Client: What surface does this nanobody cover on its target, a bacterial cupin type-2 domain-containing protein?

The target: MFIFHKETTLEDLGNGVTRRILAHDGKMMAVEVNFEQGAIGPMHNHPHEQLTYVLSGEFEFTIGEEKHVVRAGDTLYKRPNIMHGCVCLKPGTLLDTFTPVREDFLKA

The starting nanobody: DVQLQESGGGLVQAGGSLRLSCAASGSDSKIYHMGWWRQAPGKEREFVARIDDSGDTFLADSVKGRFTISIDSAENTLALQMNRLKPEDTAVYYCFADAGELYWGQGTQVTVSS

A model of the two together, with the target as the first chain:
């Protein structure tokens, strides 16, 4: 399966955050998330295991009780149900990958 | 649910100061961040400042050195001290809180006359 970026839909989530659902099949899903300065990924959890690759920008991430500033090239691992969130310090983009698929993102 | 009540907006001359307040109530959920966004007429909302539950602050470049954010954790009262105000600071200022979802106040108008 090939998913070409120009054929994906940019969804405005409000409050300085936009999202593109990328490739997803079987148990895996890739999602692009774009943040303006100060935009927040609220503290939350979910049963999905998640890897995040920072494509650009600078973010303060909280994962459980750990808080670190991360930049392009850094990766983050979020075990199932761990509380996590972020604040965008410099505008940028995250590549989020999930297993299993975030079915809640696929609702029309 | 977290309820947010803003106060302290008003009209001020350029170079003046205002102090905004935001009181949080209505939930026993943990608040991870509080802060301010603003929206000028005909523009999208923009970030102003936030403070986390450890007291660490982050301010937009446009307000650094002029604005100070603080919180009274005993009363869950957020404050934004705005000094050396400019006409471009004119906006509706919205308080927010992150308690698993983002909660917003009703907004308070700040008008800076030249």
């Amino acid at each position: 399966m090939f998913i070409f970026h120009k054929e994906t839909t940019l969804e405005d989530l409000g409050n300085g955050v936009t999202r593109r659902i990328l490739a997803h099949d079987g148990k895996m899903m890739a999602v692009e998330v774009n943040f303006e300065q100060g935009a927040i990924g609220p503290m939350h959890n979910h049963p999905h295991e998640q890897l995040t690759y920072v494509l650009s920008g600078e973010f303060e991430f909280t994962i459980g009780e750990e808080k670190h500033v991360v930049r392009a090239g850094d990766t983050l691992y979020k075990r199932p149900n761990i509380m996590h969130g972020c604040v965008c310090l410099k505008p940028g983009t995250l590549l989020d990958t999930f297993t299993p698929v975030r079915e809640d993102f696929l609702k029309a | 649910d977290v309820q947010l009540q803003e106060s302290g907006g008003g009209l001020v001359q350029a170079g003046g100061s205002l102090r905004l307040s935001c009181a949080a109530s209505g939930s026993d959920s943990k608040i991870y961040h509080m802060g301010w966004w603003r929206q000028a007429p005909g523009k999208e909302r923009e970030f102003v400042a936030r403070i986390d539950d450890s007291g660490d602050t982050f301010l937009a470049d446009s307000v650094k050195g002029r604005f100070t954010i603080s919180i009274d954790s005993a009363e869950n009262t957020l404050a934004l001290q705005m000094n050396r105000l400019k006409p471009e600071d004119t906006a509706v200022y919205y308080c927010f809180a992150d308690a698993g979802e983002l909660y917003w106040g009703q907004g308070t108008q700040v008008t800076v006359s030249s």

Consultant: It covers strands and loops, including target N15, the stretch from E36 to M43, nonpolar M83, V87 and L89, and charged E60 and K67. Nanobody numbering is sequential along the chain. All structures and outcomes here are model predictions, untested by experiment.

Client: Binder D98, in CDR3, rests against target P42 and hydrogen-bonds to the M43 backbone. What does D98N do?

Consultant: It is strongly disfavored by the calculation, and no reliable pose emerges. Asparagine has nearly the same size, so the charge or the second hydrogen-bond acceptor probably matters.

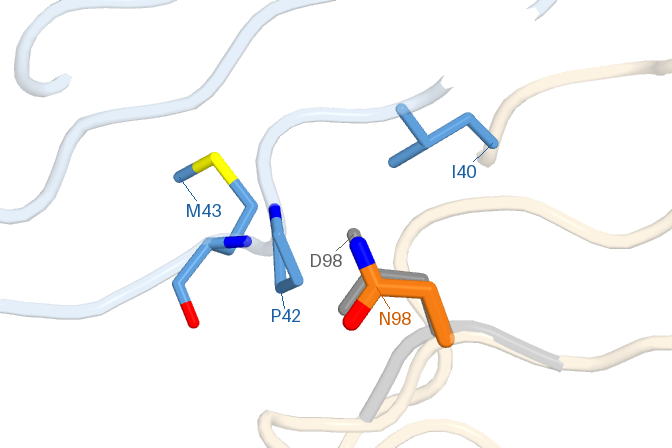
D98N beside target I40, P42 and M43, with the old side chain gray, the new one orange and target residues blue. Dashes in these pictures mark polar contacts in a single prediction; the text goes by what most predictions agree on, which may be fewer bonds.

Client: And Y32T+L102R? Binder Y32, in CDR1, touches target M43 and M83, while CDR3's L102 meets target N15, I40 and P42.

Consultant: This variant is far inferior by the score. It has no dependable placement. Both swaps put polar groups against largely nonpolar partners, and either could be responsible.

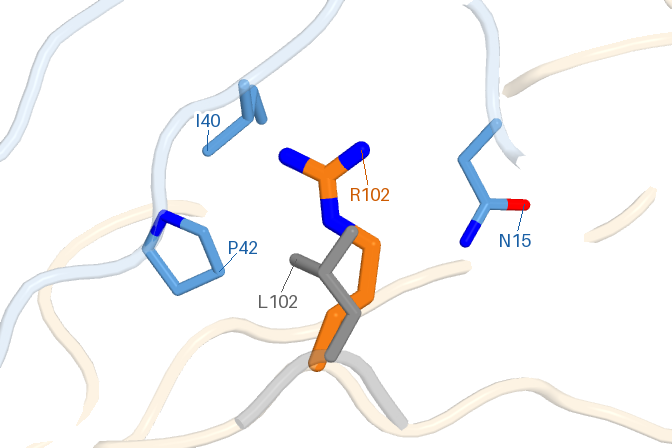
L102R laid onto the earlier pose, near target N15, I40 and P42.

Client: Y32R+D52T changes that tyrosine along with CDR2's D52, which forms a salt bridge with target K67 near E60.

Consultant: By the model, it is much less likely to bind. Its position is unresolved; losing the ring, the salt bridge or both may explain that.

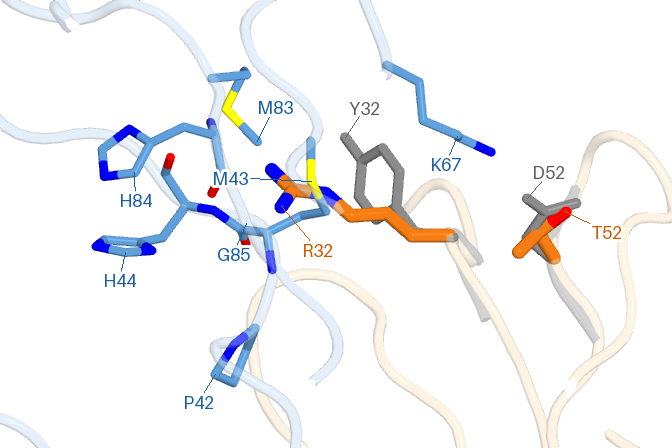
Y32R+D52T laid onto the earlier pose, near target M43, K67 and M83.

Client: What about H33R+D53S? CDR1's H33 grazes target V87, and CDR2's D53 has no lasting contact.

Consultant: Predicted binding is about unchanged, so the starting design remains the baseline. Binder R33 reaches target M43 and hydrogen-bonds to the C86 backbone, while binder S53 stays free. The added contacts bring no evident gain.

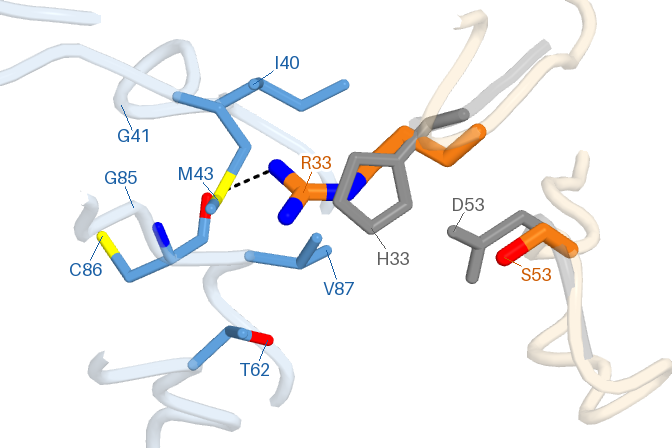
H33R+D53S with target M43, C86 and V87.

Client: Suppose L102M alone replaces the leucine lying against target N15, I40 and P42.

Consultant: The calculation favors it, and it becomes the baseline. Binder M102 touches target I40 and P42, and binder D98 now also meets I40. Flexible, nonpolar methionine may let the loop fit this patch better.

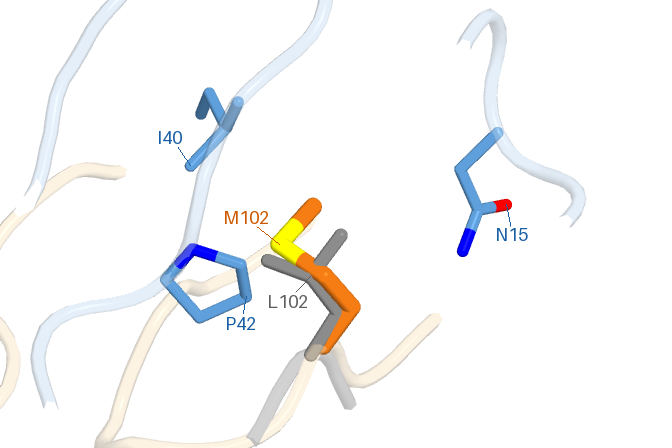
L102M beside target N15, I40 and P42.

Client: On that baseline, what of Y32F+D98N? The tyrosine touches target M43; the aspartate meets I40, P42 and the M43 backbone.

Consultant: The pair is predicted to impair binding severely, and gives no trustworthy pose. With D98N present, the loss cannot be pinned on tyrosine's missing hydroxyl.

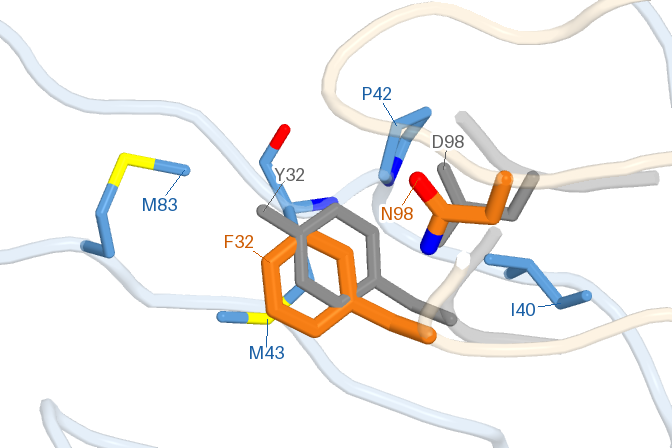
Y32F+D98N near target I40, P42, M43 and M83.

Client: Then take D98N by itself, with those same aspartate contacts and binder M102 in place.

Consultant: It is far inferior by the score, again without a settled pose. Methionine does not rescue it, which suggests the acidic group still matters.

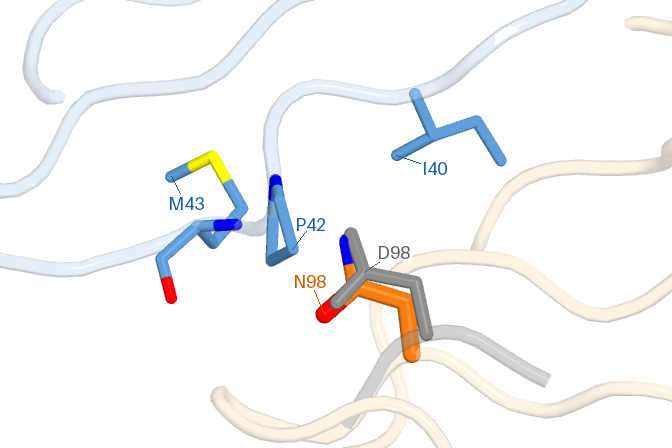
D98N with target I40, P42 and M43.

Client: How does D52T+D56L fare in CDR2? The first aspartate pairs with target K67, and the second only brushes it.

Consultant: The calculation strongly disfavors it, leaving the new contacts unknown. Removing two negative charges near a lysine plausibly costs attraction, though neither swap is isolated.

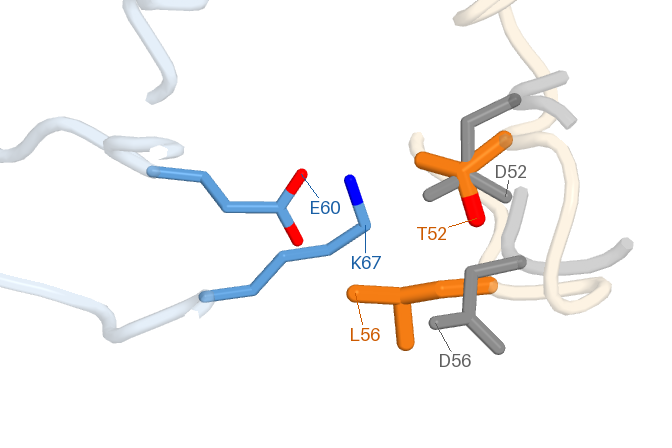
D52T+D56L near target E60 and K67.

Client: Consider H33G+D98A. Binder H33 now lies against target I40 and V87, and binder D98 holds the target's M43 backbone.

Consultant: That variant is much less likely to bind, by the model. No convincing complex forms. Such small replacements probably give up both packing and the hydrogen bond.

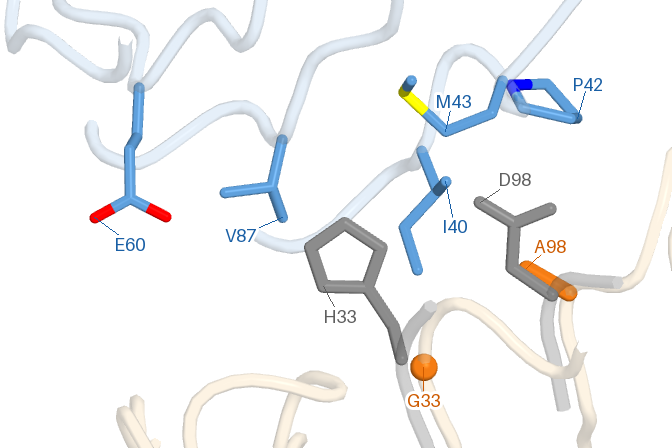
H33G+D98A beside target I40, P42, M43 and V87.

Client: Y32M+D56G replaces the ring on target M43 and the aspartate skimming target K67. What happens?

Consultant: Binding is predicted to suffer greatly, and the pose is uncertain. Methionine may substitute poorly for a flat ring, or glycine may loosen CDR2.

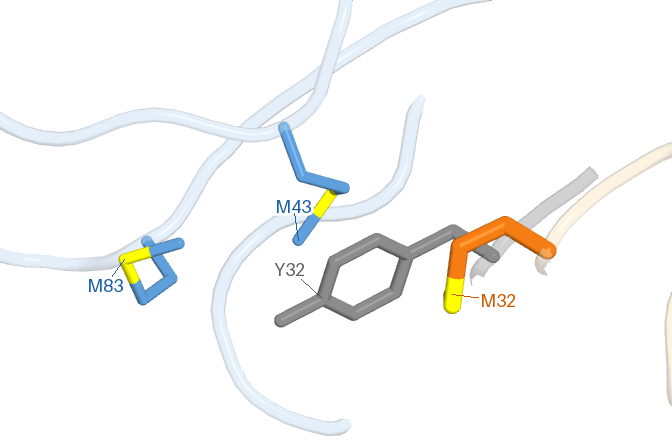
Y32M near target M43 and M83.

Client: And D52P+F96P? Binder D52 bridges to target K67, while CDR3's F96 leans on target I40.

Consultant: By the score, it is far inferior. No clear binding arrangement appears. Besides removing the charge and the ring, two prolines could distort the backbone.

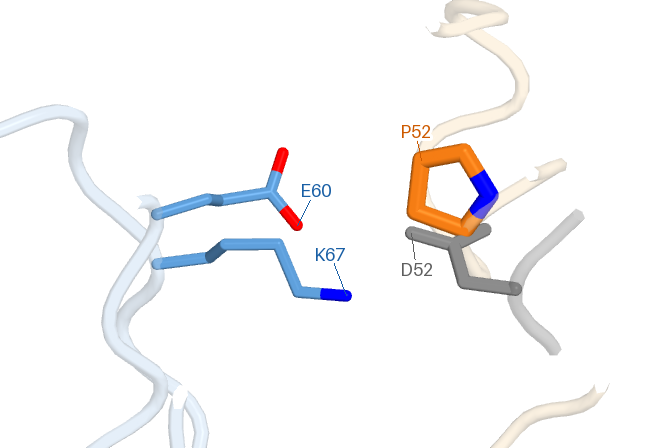
D52P with target E60 and K67.

Client: What about Y32L+F58Y? The tyrosine contacts target M43, and CDR2's F58 sits against target Q37 and L89.

Consultant: It is heavily disfavored by the calculation and cannot be placed reliably. Leucine may fit poorly, or the added hydroxyl may be unwelcome near target L89.

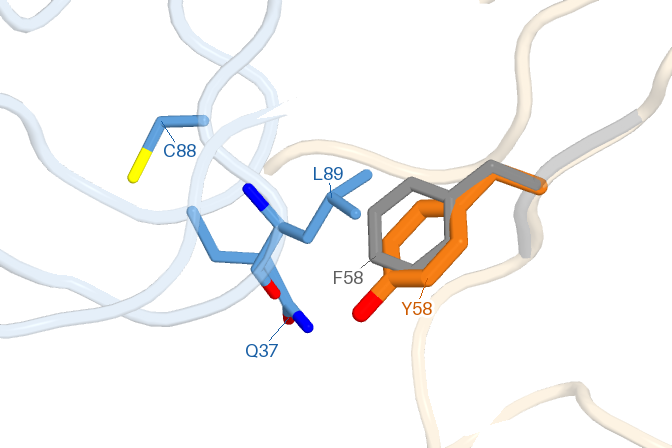
F58Y laid onto the earlier pose, beside target Q37, C88 and L89.

Client: CDR2's S54 makes only glancing contact with target K67. Does S54N matter?

Consultant: The score is about level, so the baseline stays. Asparagine also just grazes the lysine, consistent with trading one neutral polar group for another at the interface's edge.

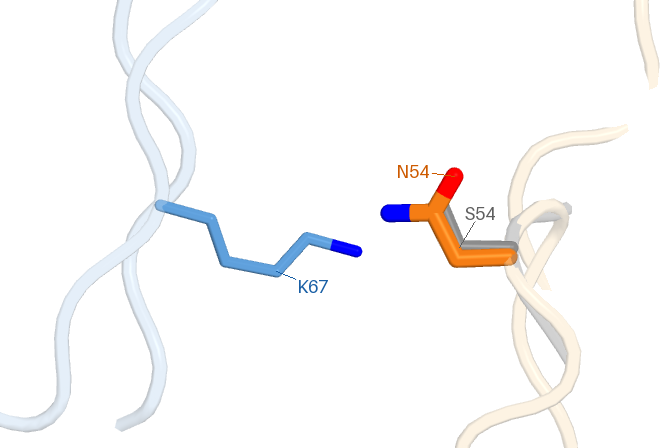
S54N beside target K67.

Client: S54R+E101K changes that serine plus CDR3's E101, which lightly touches target P42.

Consultant: This variant is more likely to bind, by the model, and both swaps carry forward. Binder R54 lies against target K67 despite their like charges, and binder K101 still only brushes P42. Framework W37 loses its contact with target A39. Arginine's packing may outweigh the repulsion, but either swap could supply the gain.

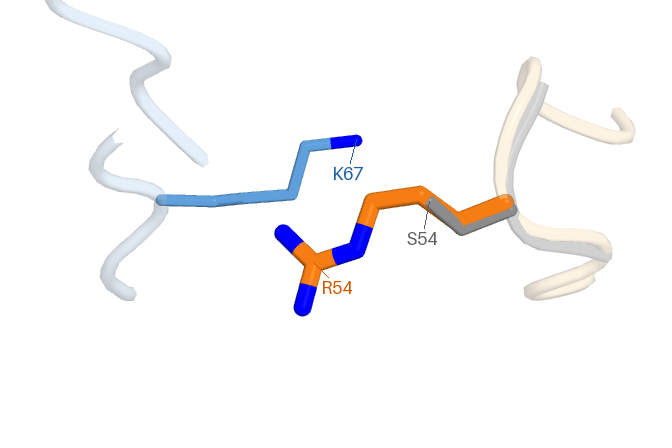
S54R beside target K67.

Client: What does M34R+D98E do? CDR1's M34 has no persistent target contact; binder D98 meets target I40, P42 and the M43 backbone.

Consultant: It is predicted to improve binding greatly and becomes the baseline. Binder E98 keeps the aspartate's contacts, and R34 stays off the target. Binder M102 gains target N15 and loses P42. A longer acid may reach the backbone more comfortably, or arginine may act indirectly; the contacts alone do not explain so large a gain.

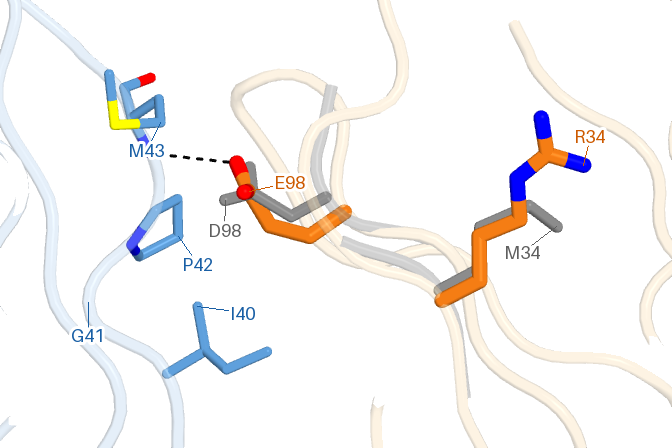
M34R+D98E with target I40, P42 and M43.

Client: And R50Y+R54K in CDR2? Binder R50 forms a salt bridge with target E60. Binder R54 touches target K67 and now hydrogen-bonds to the E65 backbone.

Consultant: The calculation strongly disfavors it. The pose shifts: binder Y50 meets target H44 and M83 and hydrogen-bonds to the N45 backbone. Binder K54 has no stable partner, and binder F58 loses target Q37. The arginines' interactions probably help hold the original orientation.

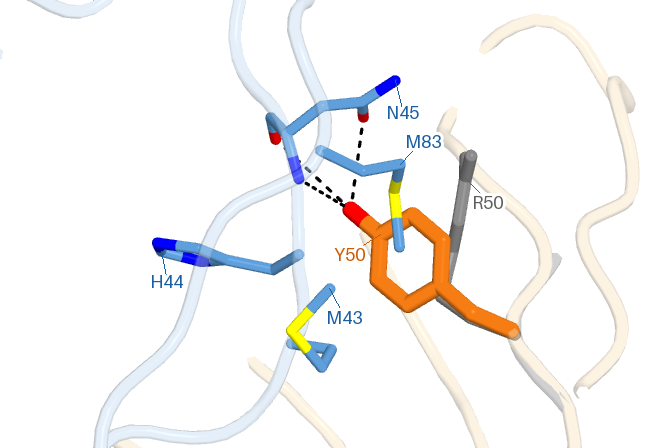
R50Y with the old binder laid onto the new pose, near target H44, N45 and M83.

Client: Which design comes out best overall?

Consultant: The one carrying M34R+S54R+D98E+E101K+L102M. It is far superior to the start by the score, with a confidently predicted interface.

Its sequence: DVQLQESGGGLVQAGGSLRLSCAASGSDSKIYHRGWWRQAPGKEREFVARIDDRGDTFLADSVKGRFTISIDSAENTLALQMNRLKPEDTAVYYCFAEAGKMYWGQGTQVTVSS

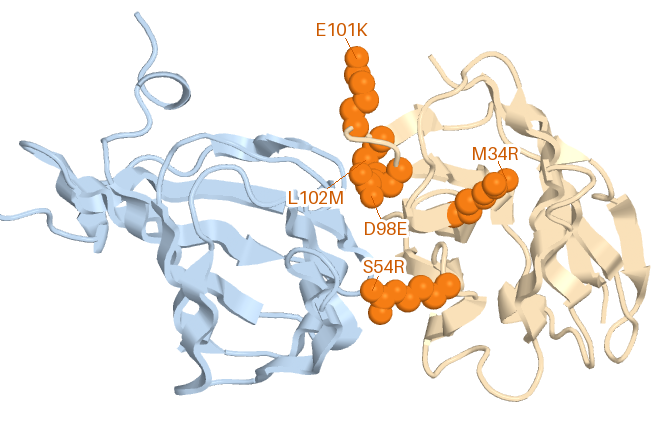
The whole final complex, with the target pale blue, the binder pale orange and side chains that differ from the start as orange spheres.

Client: So what does this target want from a binder?

Consultant: The predictions favor an acid at binder position 98 facing the target's M43 backbone, with nonpolar M102 and F96 against target I40. In CDR2, they favor complementary charges, R50 for target E60 and D52 for target K67, with binder R54 alongside. The best design also keeps its rings: Y32 on target M43, H33 on I40 and V87, and F58 on Q37 and L89. Framework W37 and F47 cover target G38, while framework R45 and W104 meet target N15.

The clearest thing to avoid is neutralizing binder position 98. Replacing Y32, R50 or D52 also looks risky, though those swaps only occur in pairs. Likewise, the predictions favor S54R+E101K and M34R+D98E as pairs; only L102M shows a gain on its own.